User: The target is a BCR family protein from a Bacillota bacterium.

Target sequence: MLGTWCQLTTQGMAQYDQVRGGSRQIMEKGRLIQRLKRIEGQIRGLQRMVDEEQSCGEILTQIAAARAALAGVAKAIFETYSKACIQQALTDEDGGAEVMEDLLQSLSRLIK

Starting minibinder sequence: SEAEQRRLRVIRRIARRLLRPIRRAARQGMGDLISSNFVRFLEDVVRVRSPESAERVFAASDPADAEQRAREDREEGQ

The predicted pose of the binder on its target:
């Protein structure tokens, strides 16, 4: 995967946070980073729970929550990336077959 | 143009190829991995036959784009 969603923003990102695809992509990046920071906190909490020898049931419940949060981030990344790639393929003739194969491979990783 | 029609065929093919595994996964109880809104977006892309309809599909999938179009319409005074 080429991971180009950050490269789809236009110049002057701060000036149109609410109005364009670039603005939308900037907001998505910020939201994704915040979700990942929240998950980082969940992992730190899990470390403390293990160290404190909390019950296996409580720990597994928090692991399940962290897994669900990561799945949500993966879903958002894939959907944002897929829309951007399809939109680029509409305006750029390069690599339509490569785009398709990249998206299929990325999807396979998501739904396995 | 012919180039535009080729690009439209490419995005339709991409959307069709993505929908098959997504729908299979949903039947296996894994449907929460892809949003229903994204599935509808792909289904709309499959039906695109003109650049104008493509623009509508992308705009409809992004509330920020809908707001931008409304602002531009007011600005142009058309």

All structures and binding effects discussed here are computed, not measured.

What happens with I to V at position 22 and L to A at position 42 of the binder?

Expert: The pair is predicted to be severely damaging. Binder I22, in helix 1, rests against target L107, while L42, in helix 2, grazes target I86. With both shortened, the model cannot place the binder reliably. Lost hydrophobic packing is a plausible cause, though neither substitution can be blamed individually. The starting sequence remains the working design.

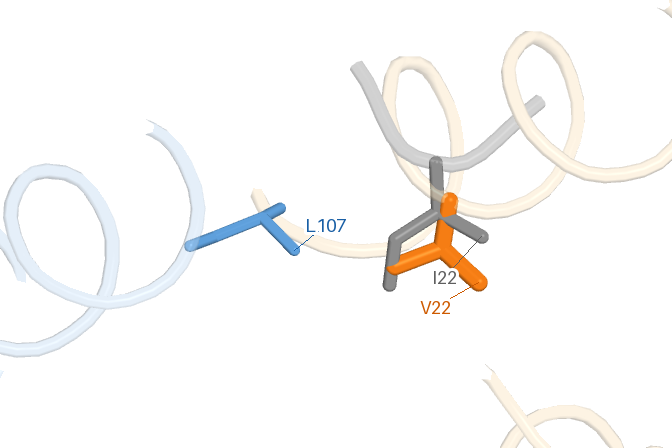
I to V at binder position 22 near target L107, with the old side chain gray, the new one orange and target residues blue. The close-ups each come from a single predicted structure, whose polar contacts are dashed; the text goes by what most predictions agree on, which may be fewer bonds.

User: What about L to A at position 33?

Expert: This variant scores above the starting sequence and becomes the working design. Position 33 lies in the binder loop between helices 1 and 2, and both leucine and alanine touch target I111. The large side chain appears unnecessary, but the contacts do not explain why the smaller one does better.

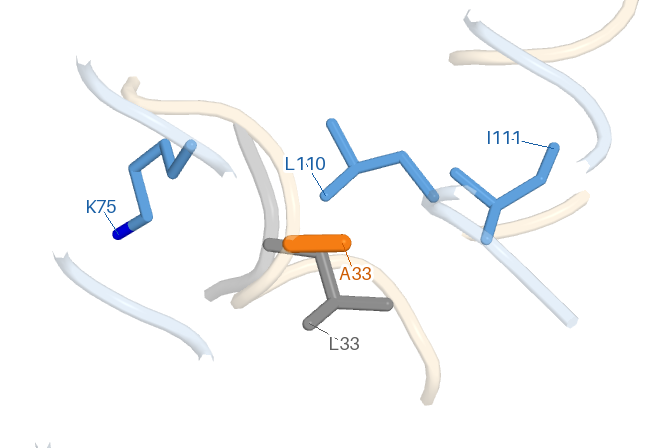
L to A at binder position 33, with target K75, L110 and I111.

User: How does F to Y at position 38 fare?

Expert: It is predicted to be tolerated, without a gain, so F38 stays. This helix 2 residue lies against target F78, E79, S82 and K83. Tyrosine keeps the ring against F78, E79 and K83 and forms a hydrogen bond with S82. The partly polar patch seems to accept either aromatic side chain.

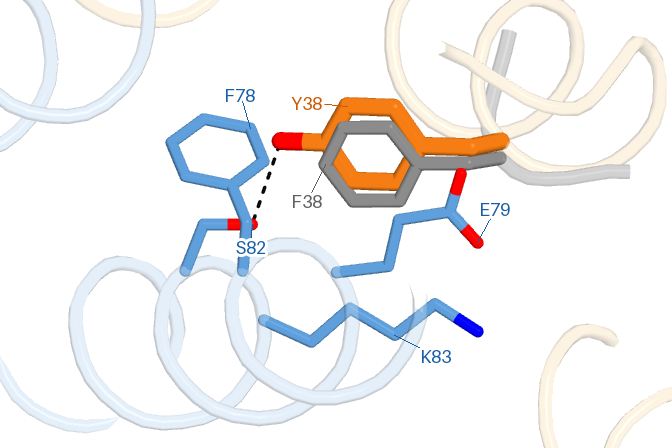
F to Y at binder position 38, with target F78, E79, S82 and K83.

User: And I to A at position 11?

Expert: Predicted affinity is about the same, and I11 is retained. From helix 1, isoleucine reaches target I86, A89 and L90, whereas alanine reaches only L90. Binder L8, L18 and F38 also lose contacts, but F41 and V45 now meet target I86, and A54 meets L90. This repacking may make up for the missing bulk.

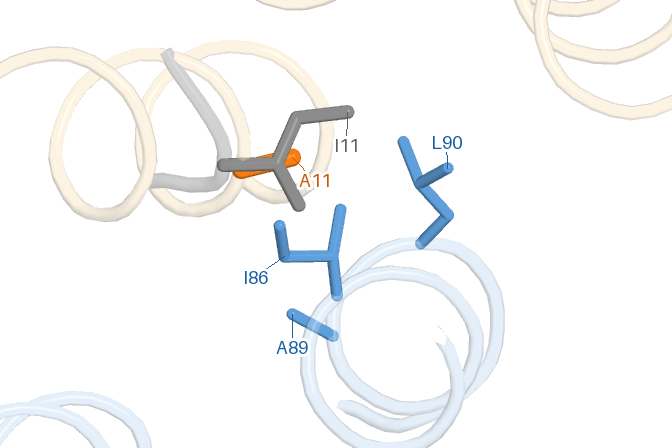
I to A at binder position 11, with target I86, A89 and L90.

User: Suppose we combine R to L at position 13, I to Q at position 14, S to N at position 35 and F to Y at position 41.

Expert: That combination is expected to reduce affinity and is dropped. In helix 1, position 13 loses target M100, while Q14 keeps M100 but loses I86. In the loop, N35 preserves the backbone hydrogen bond to target E79 but not serine's additional one. Y41 touches target K83 as phenylalanine does. Nearby, binder R17 trades M100 for a salt bridge with target E101, and L18 loses L103. Polar glutamine may suit this hydrophobic surface poorly, though its effect is not isolated.

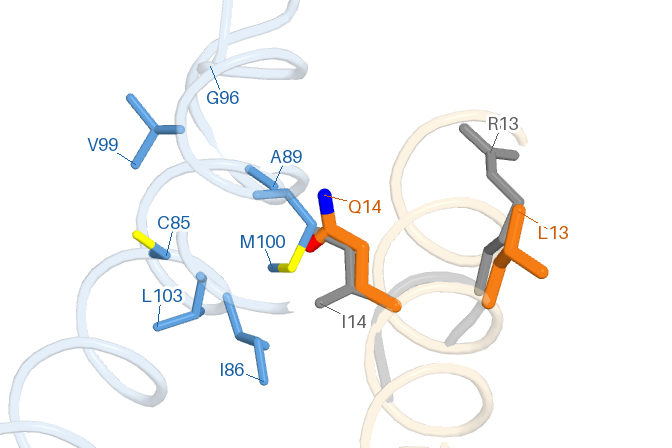
I to Q at binder position 14 and R to L at position 13, with target residues including I86, V99, M100 and L103.

User: What do A to G at position 26, I to F at position 34, R to K at position 56 and S to A at position 61 do together?

Expert: They score level with the working design and are not carried forward. In the loop, I34 touches target F78 and L107, and the larger phenylalanine adds K75, E79 and L110, while neighboring A33 loses target I111. A61 keeps the backbone hydrogen bond to target K83 and also rests against it. Positions 26 and 56 make no lasting target contact in either form. A broader footprint brings no net benefit here.

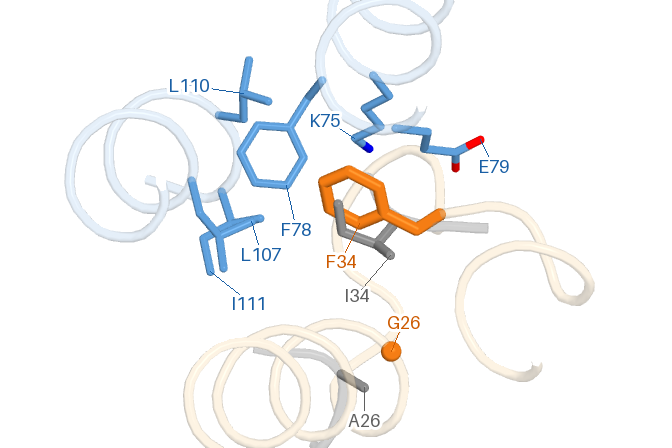
I to F at binder position 34 and A to G at position 26, with target residues including K75, F78, E79, L107 and L110.

User: What is the effect of A to Y at position 54?

Expert: It is computed to be strongly unfavorable, so A54 stays. This helix 3 alanine only brushes target L90, and tyrosine finds no stable contact at all. Helix 1 contacts shift too: binder R7 loses target T91, L8 loses L90 and I11 loses I86, while R6 gains E93 and V10 gains L90. The ring probably does not fit and disturbs how the helices sit.

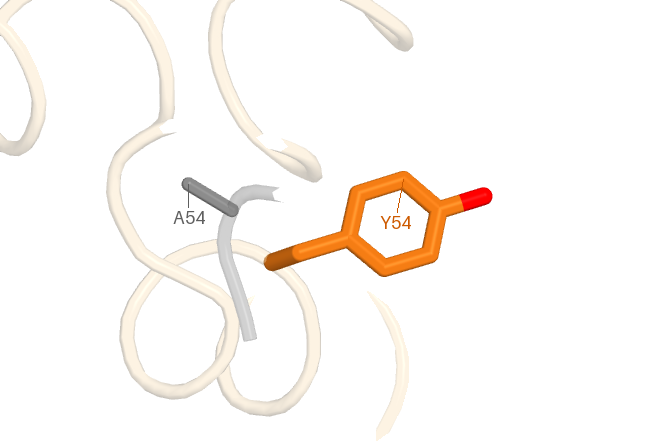
A to Y at binder position 54, with the old binder overlaid on the new pose and no target residue close enough to draw.

User: How about S to A at position 61 by itself?

Expert: The substitution is predicted to be neutral and is not adopted. In helix 3, S61 makes a backbone hydrogen bond to target K83, which gives way to simple packing with alanine. Binder I14 also picks up target V99. The serine hydroxyl appears dispensable in this design.

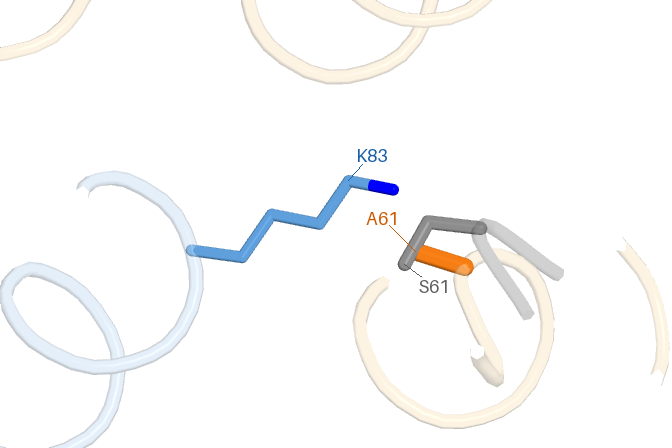
S to A at binder position 61, beside target K83.

User: And R to D at position 6?

Expert: This scores about the same as the working design, which keeps R6. Near the start of helix 1, the arginine forms a salt bridge with target E93, and aspartate loses contact with the target. Since even reversing the charge is tolerated, that bridge probably contributes little.

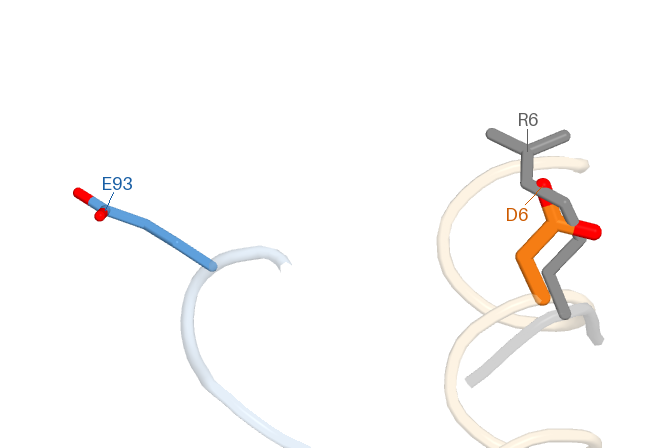
R to D at binder position 6, near target E93.

User: What comes of R to E at position 13, Q to R at position 28, M to E at position 30 and S to P at position 36?

Expert: This set is expected to enhance affinity, and it all enters the working design. E13 touches target M100 as arginine does. R28, in helix 1, gains a glancing contact with target K112. In the loop, M30 skims target I111 and K112, while E30 skims only K112, whose positive charge may suit it. Position 36 stays off the target, though proline could steady the start of helix 2. Binder I14 gains target V99 and A33 loses I111. These small shifts do not identify the source of the gain.

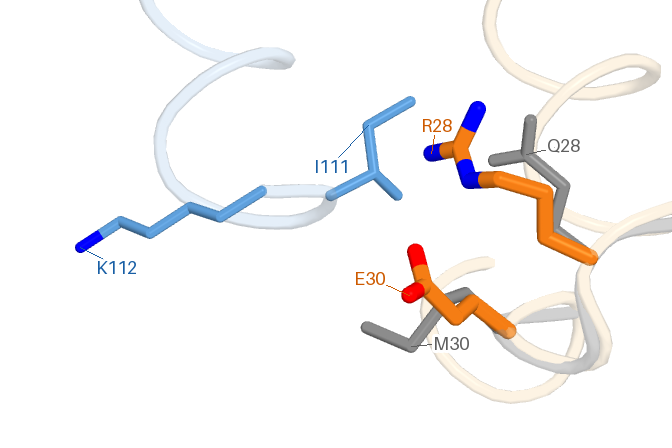
M to E at binder position 30 and Q to R at position 28, with target I111 and K112.

User: Consider A to F at position 25, R to Q at position 28, F to R at position 38 and D to I at position 65.

Expert: The variant scores far below the working design and is discarded. Beforehand, binder A25 sits against target I111, R28 grazes K112, F38 covers F78, E79, S82 and K83, and D65 has no steady partner. Afterward, no trustworthy binding arrangement emerges. Crowding at position 25 or replacing the ring at 38 with a charge could be responsible, but the effects cannot be separated.

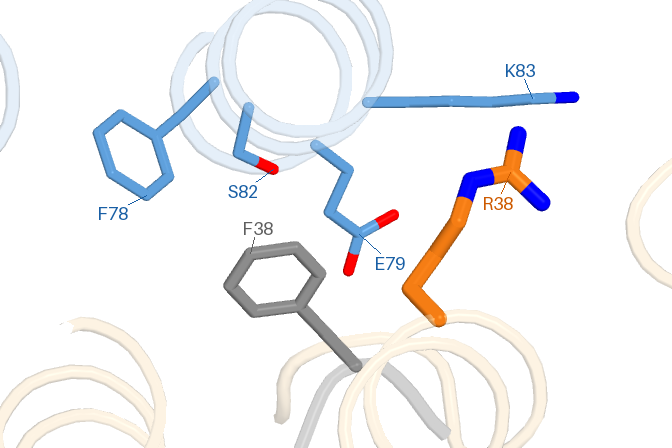
F to R at binder position 38, with target F78, E79, S82 and K83.

User: What does D to E at position 73 do?

Expert: It leaves predicted affinity essentially unchanged, and D73 stays. Neither side chain at this helix 3 position engages the target consistently, and the charge is conserved, which fits the lack of effect.

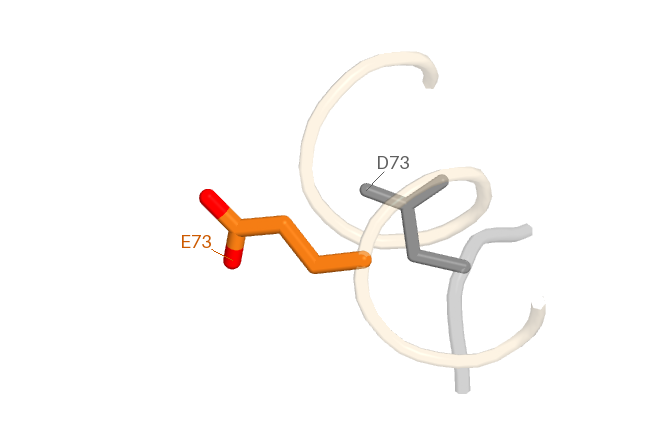
D to E at binder position 73, with no target residue close enough to draw.

User: And R to I at position 17 with F to M at position 38?

Expert: Together they are computed to be unfavorable, and neither is kept. I17 preserves arginine's contacts from helix 1 to target M100 and L104. M38 holds target E79 and K83 but loses F78 and S82, while binder R6 gains a salt bridge with E93. Flexible methionine may cover the patch less well than a flat ring, although position 17 could also contribute.

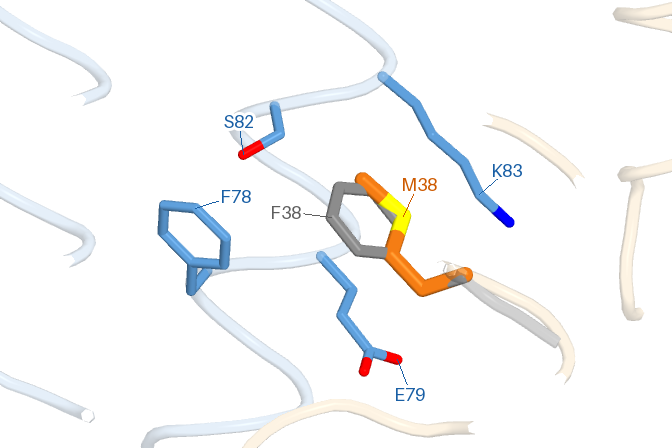
F to M at binder position 38, with target F78, E79, S82 and K83.

User: How does R to D at position 69 compare?

Expert: It scores on a par with the working design, so R69 remains. In this variant, neither residue reaches steadily from helix 3 to the target. Binder D62 gains packing against target R24, but the new negative charge finds no partner.

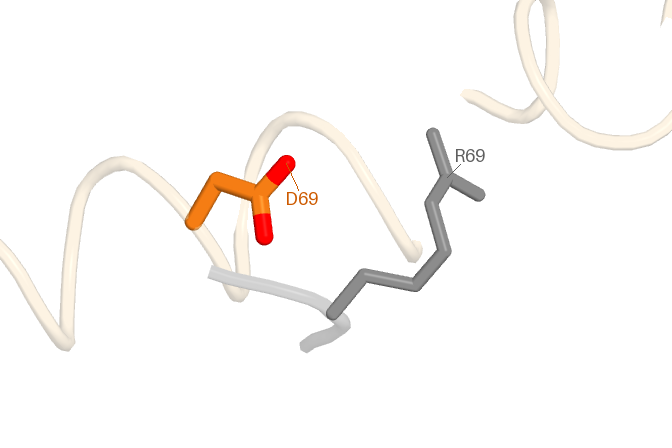
R to D at binder position 69, with the old binder overlaid on the new pose and no target residue close enough to draw.

User: What about D to N at position 62?

Expert: The change is predicted to be tolerated, with no advantage, and D62 is retained. This helix 3 aspartate forms a salt bridge with target R24, whereas neutral asparagine simply lies against it. Binder R6 meanwhile pairs with target E93. The bridge to R24 seems either minor or easily offset.

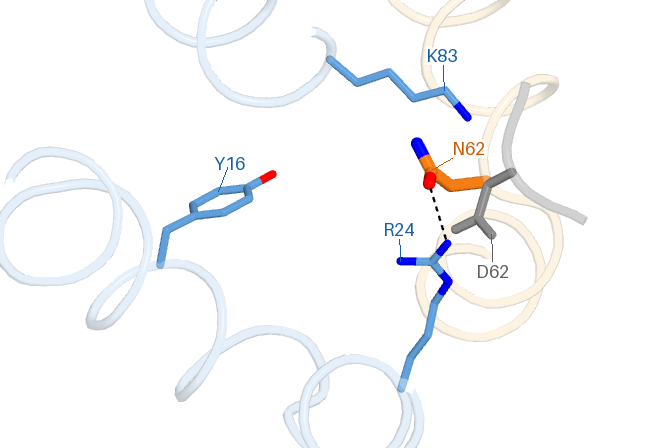
D to N at binder position 62, with target Y16, R24 and K83.

User: Suppose I to F at position 34 is paired with F to Y at position 38.

Expert: No appreciable change in affinity is expected, and the working design stands. F34 adds target K75 and E79 to isoleucine's contacts with F78 and L107. Y38 hydrogen bonds to target S82 and keeps E79 and K83, but loses F78. Binder I14 also loses target V99, and L18 loses L104, so gains and losses may cancel.

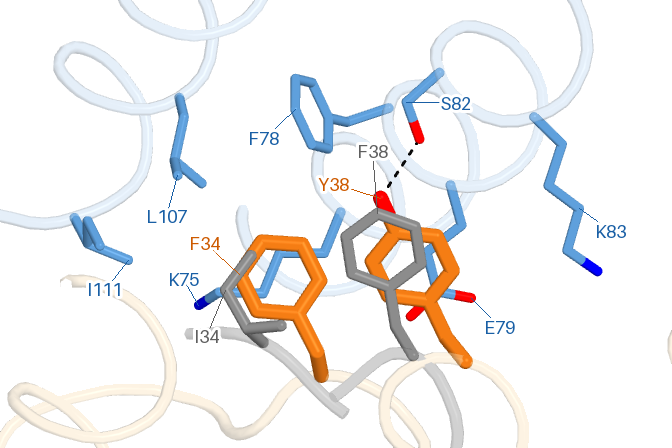
I to F at binder position 34 and F to Y at position 38, with target residues including K75, F78, E79, S82 and L107.

User: What happens with P to A at position 63 and R to D at position 69?

Expert: The pair is predicted to be advantageous and joins the working design. Position 63 stays off the target, but D69, unlike the arginine, forms salt bridges with target R24 and R31 and nestles against R31. Binder D62 gives up its bridge to R24, and the S61 hydrogen bond to target K83 no longer uses the backbone. F41 gains target I86, and F58 gains L90. Since D69 alone is neutral, removing proline may let helix 3 bring the aspartate to these arginines. A63 is not tested alone, so this remains an inference.

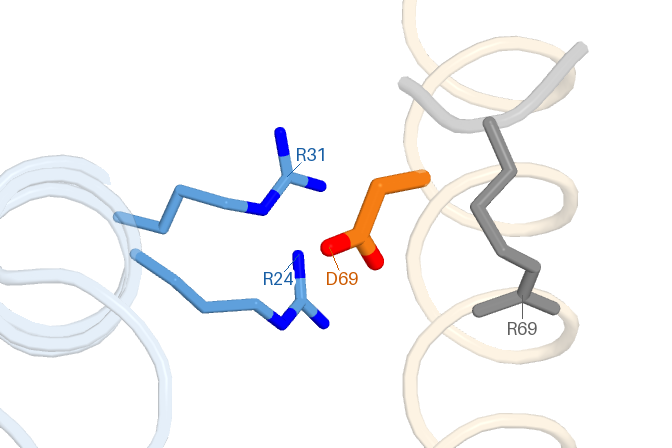
R to D at binder position 69, with target R24 and R31 and the old binder overlaid on the new pose.

User: Which design is best overall, and what does this target want from a binder?

Expert: The best is the current working design, which scores far above the start and has a confidently predicted interface. Its new residues are E13, R28, E30, A33, P36, A63 and D69.

Final sequence: SEAEQRRLRVIREIARRLLRPIRRAARRGEGDAISPNFVRFLEDVVRVRSPESAERVFAASDAADAEQDAREDREEGQ

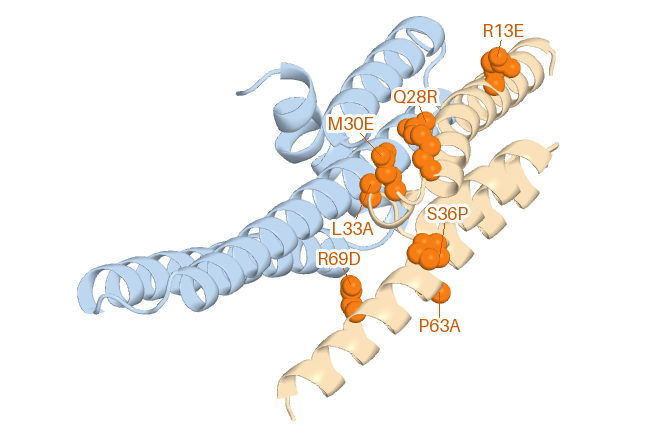
The whole final complex, with the target pale blue, the binder pale orange and side chains that differ from the start as orange spheres.

The predictions favor hydrophobic side chains along target I86, L90, M100, L103, L104 and L107. Binder L8, I11, I14, L18, I22, I34, F41 and F58 supply them, although position 11 tolerates alanine. They also favor phenylalanine or tyrosine at binder position 38, against target E79, S82 and K83, and alanine over leucine at 33. Binder D32 and S35 hydrogen bond to target K75 and E79, respectively.

Along helix 3, the modelled interface favors acidic residues, with alanine at 63. Binder D62 and D65 pair with target K83, D69 with R24 and R31, E72 and D73 with R31, and E76 with target R38. Most of these bridges are not tested individually.

The clearest thing to avoid is a bulky ring at binder position 54. With less certainty, because the substitutions come in groups, the predictions also disfavor shortening 22 and 42 together, making 14 polar, enlarging 25 and removing the aromatic ring at 38.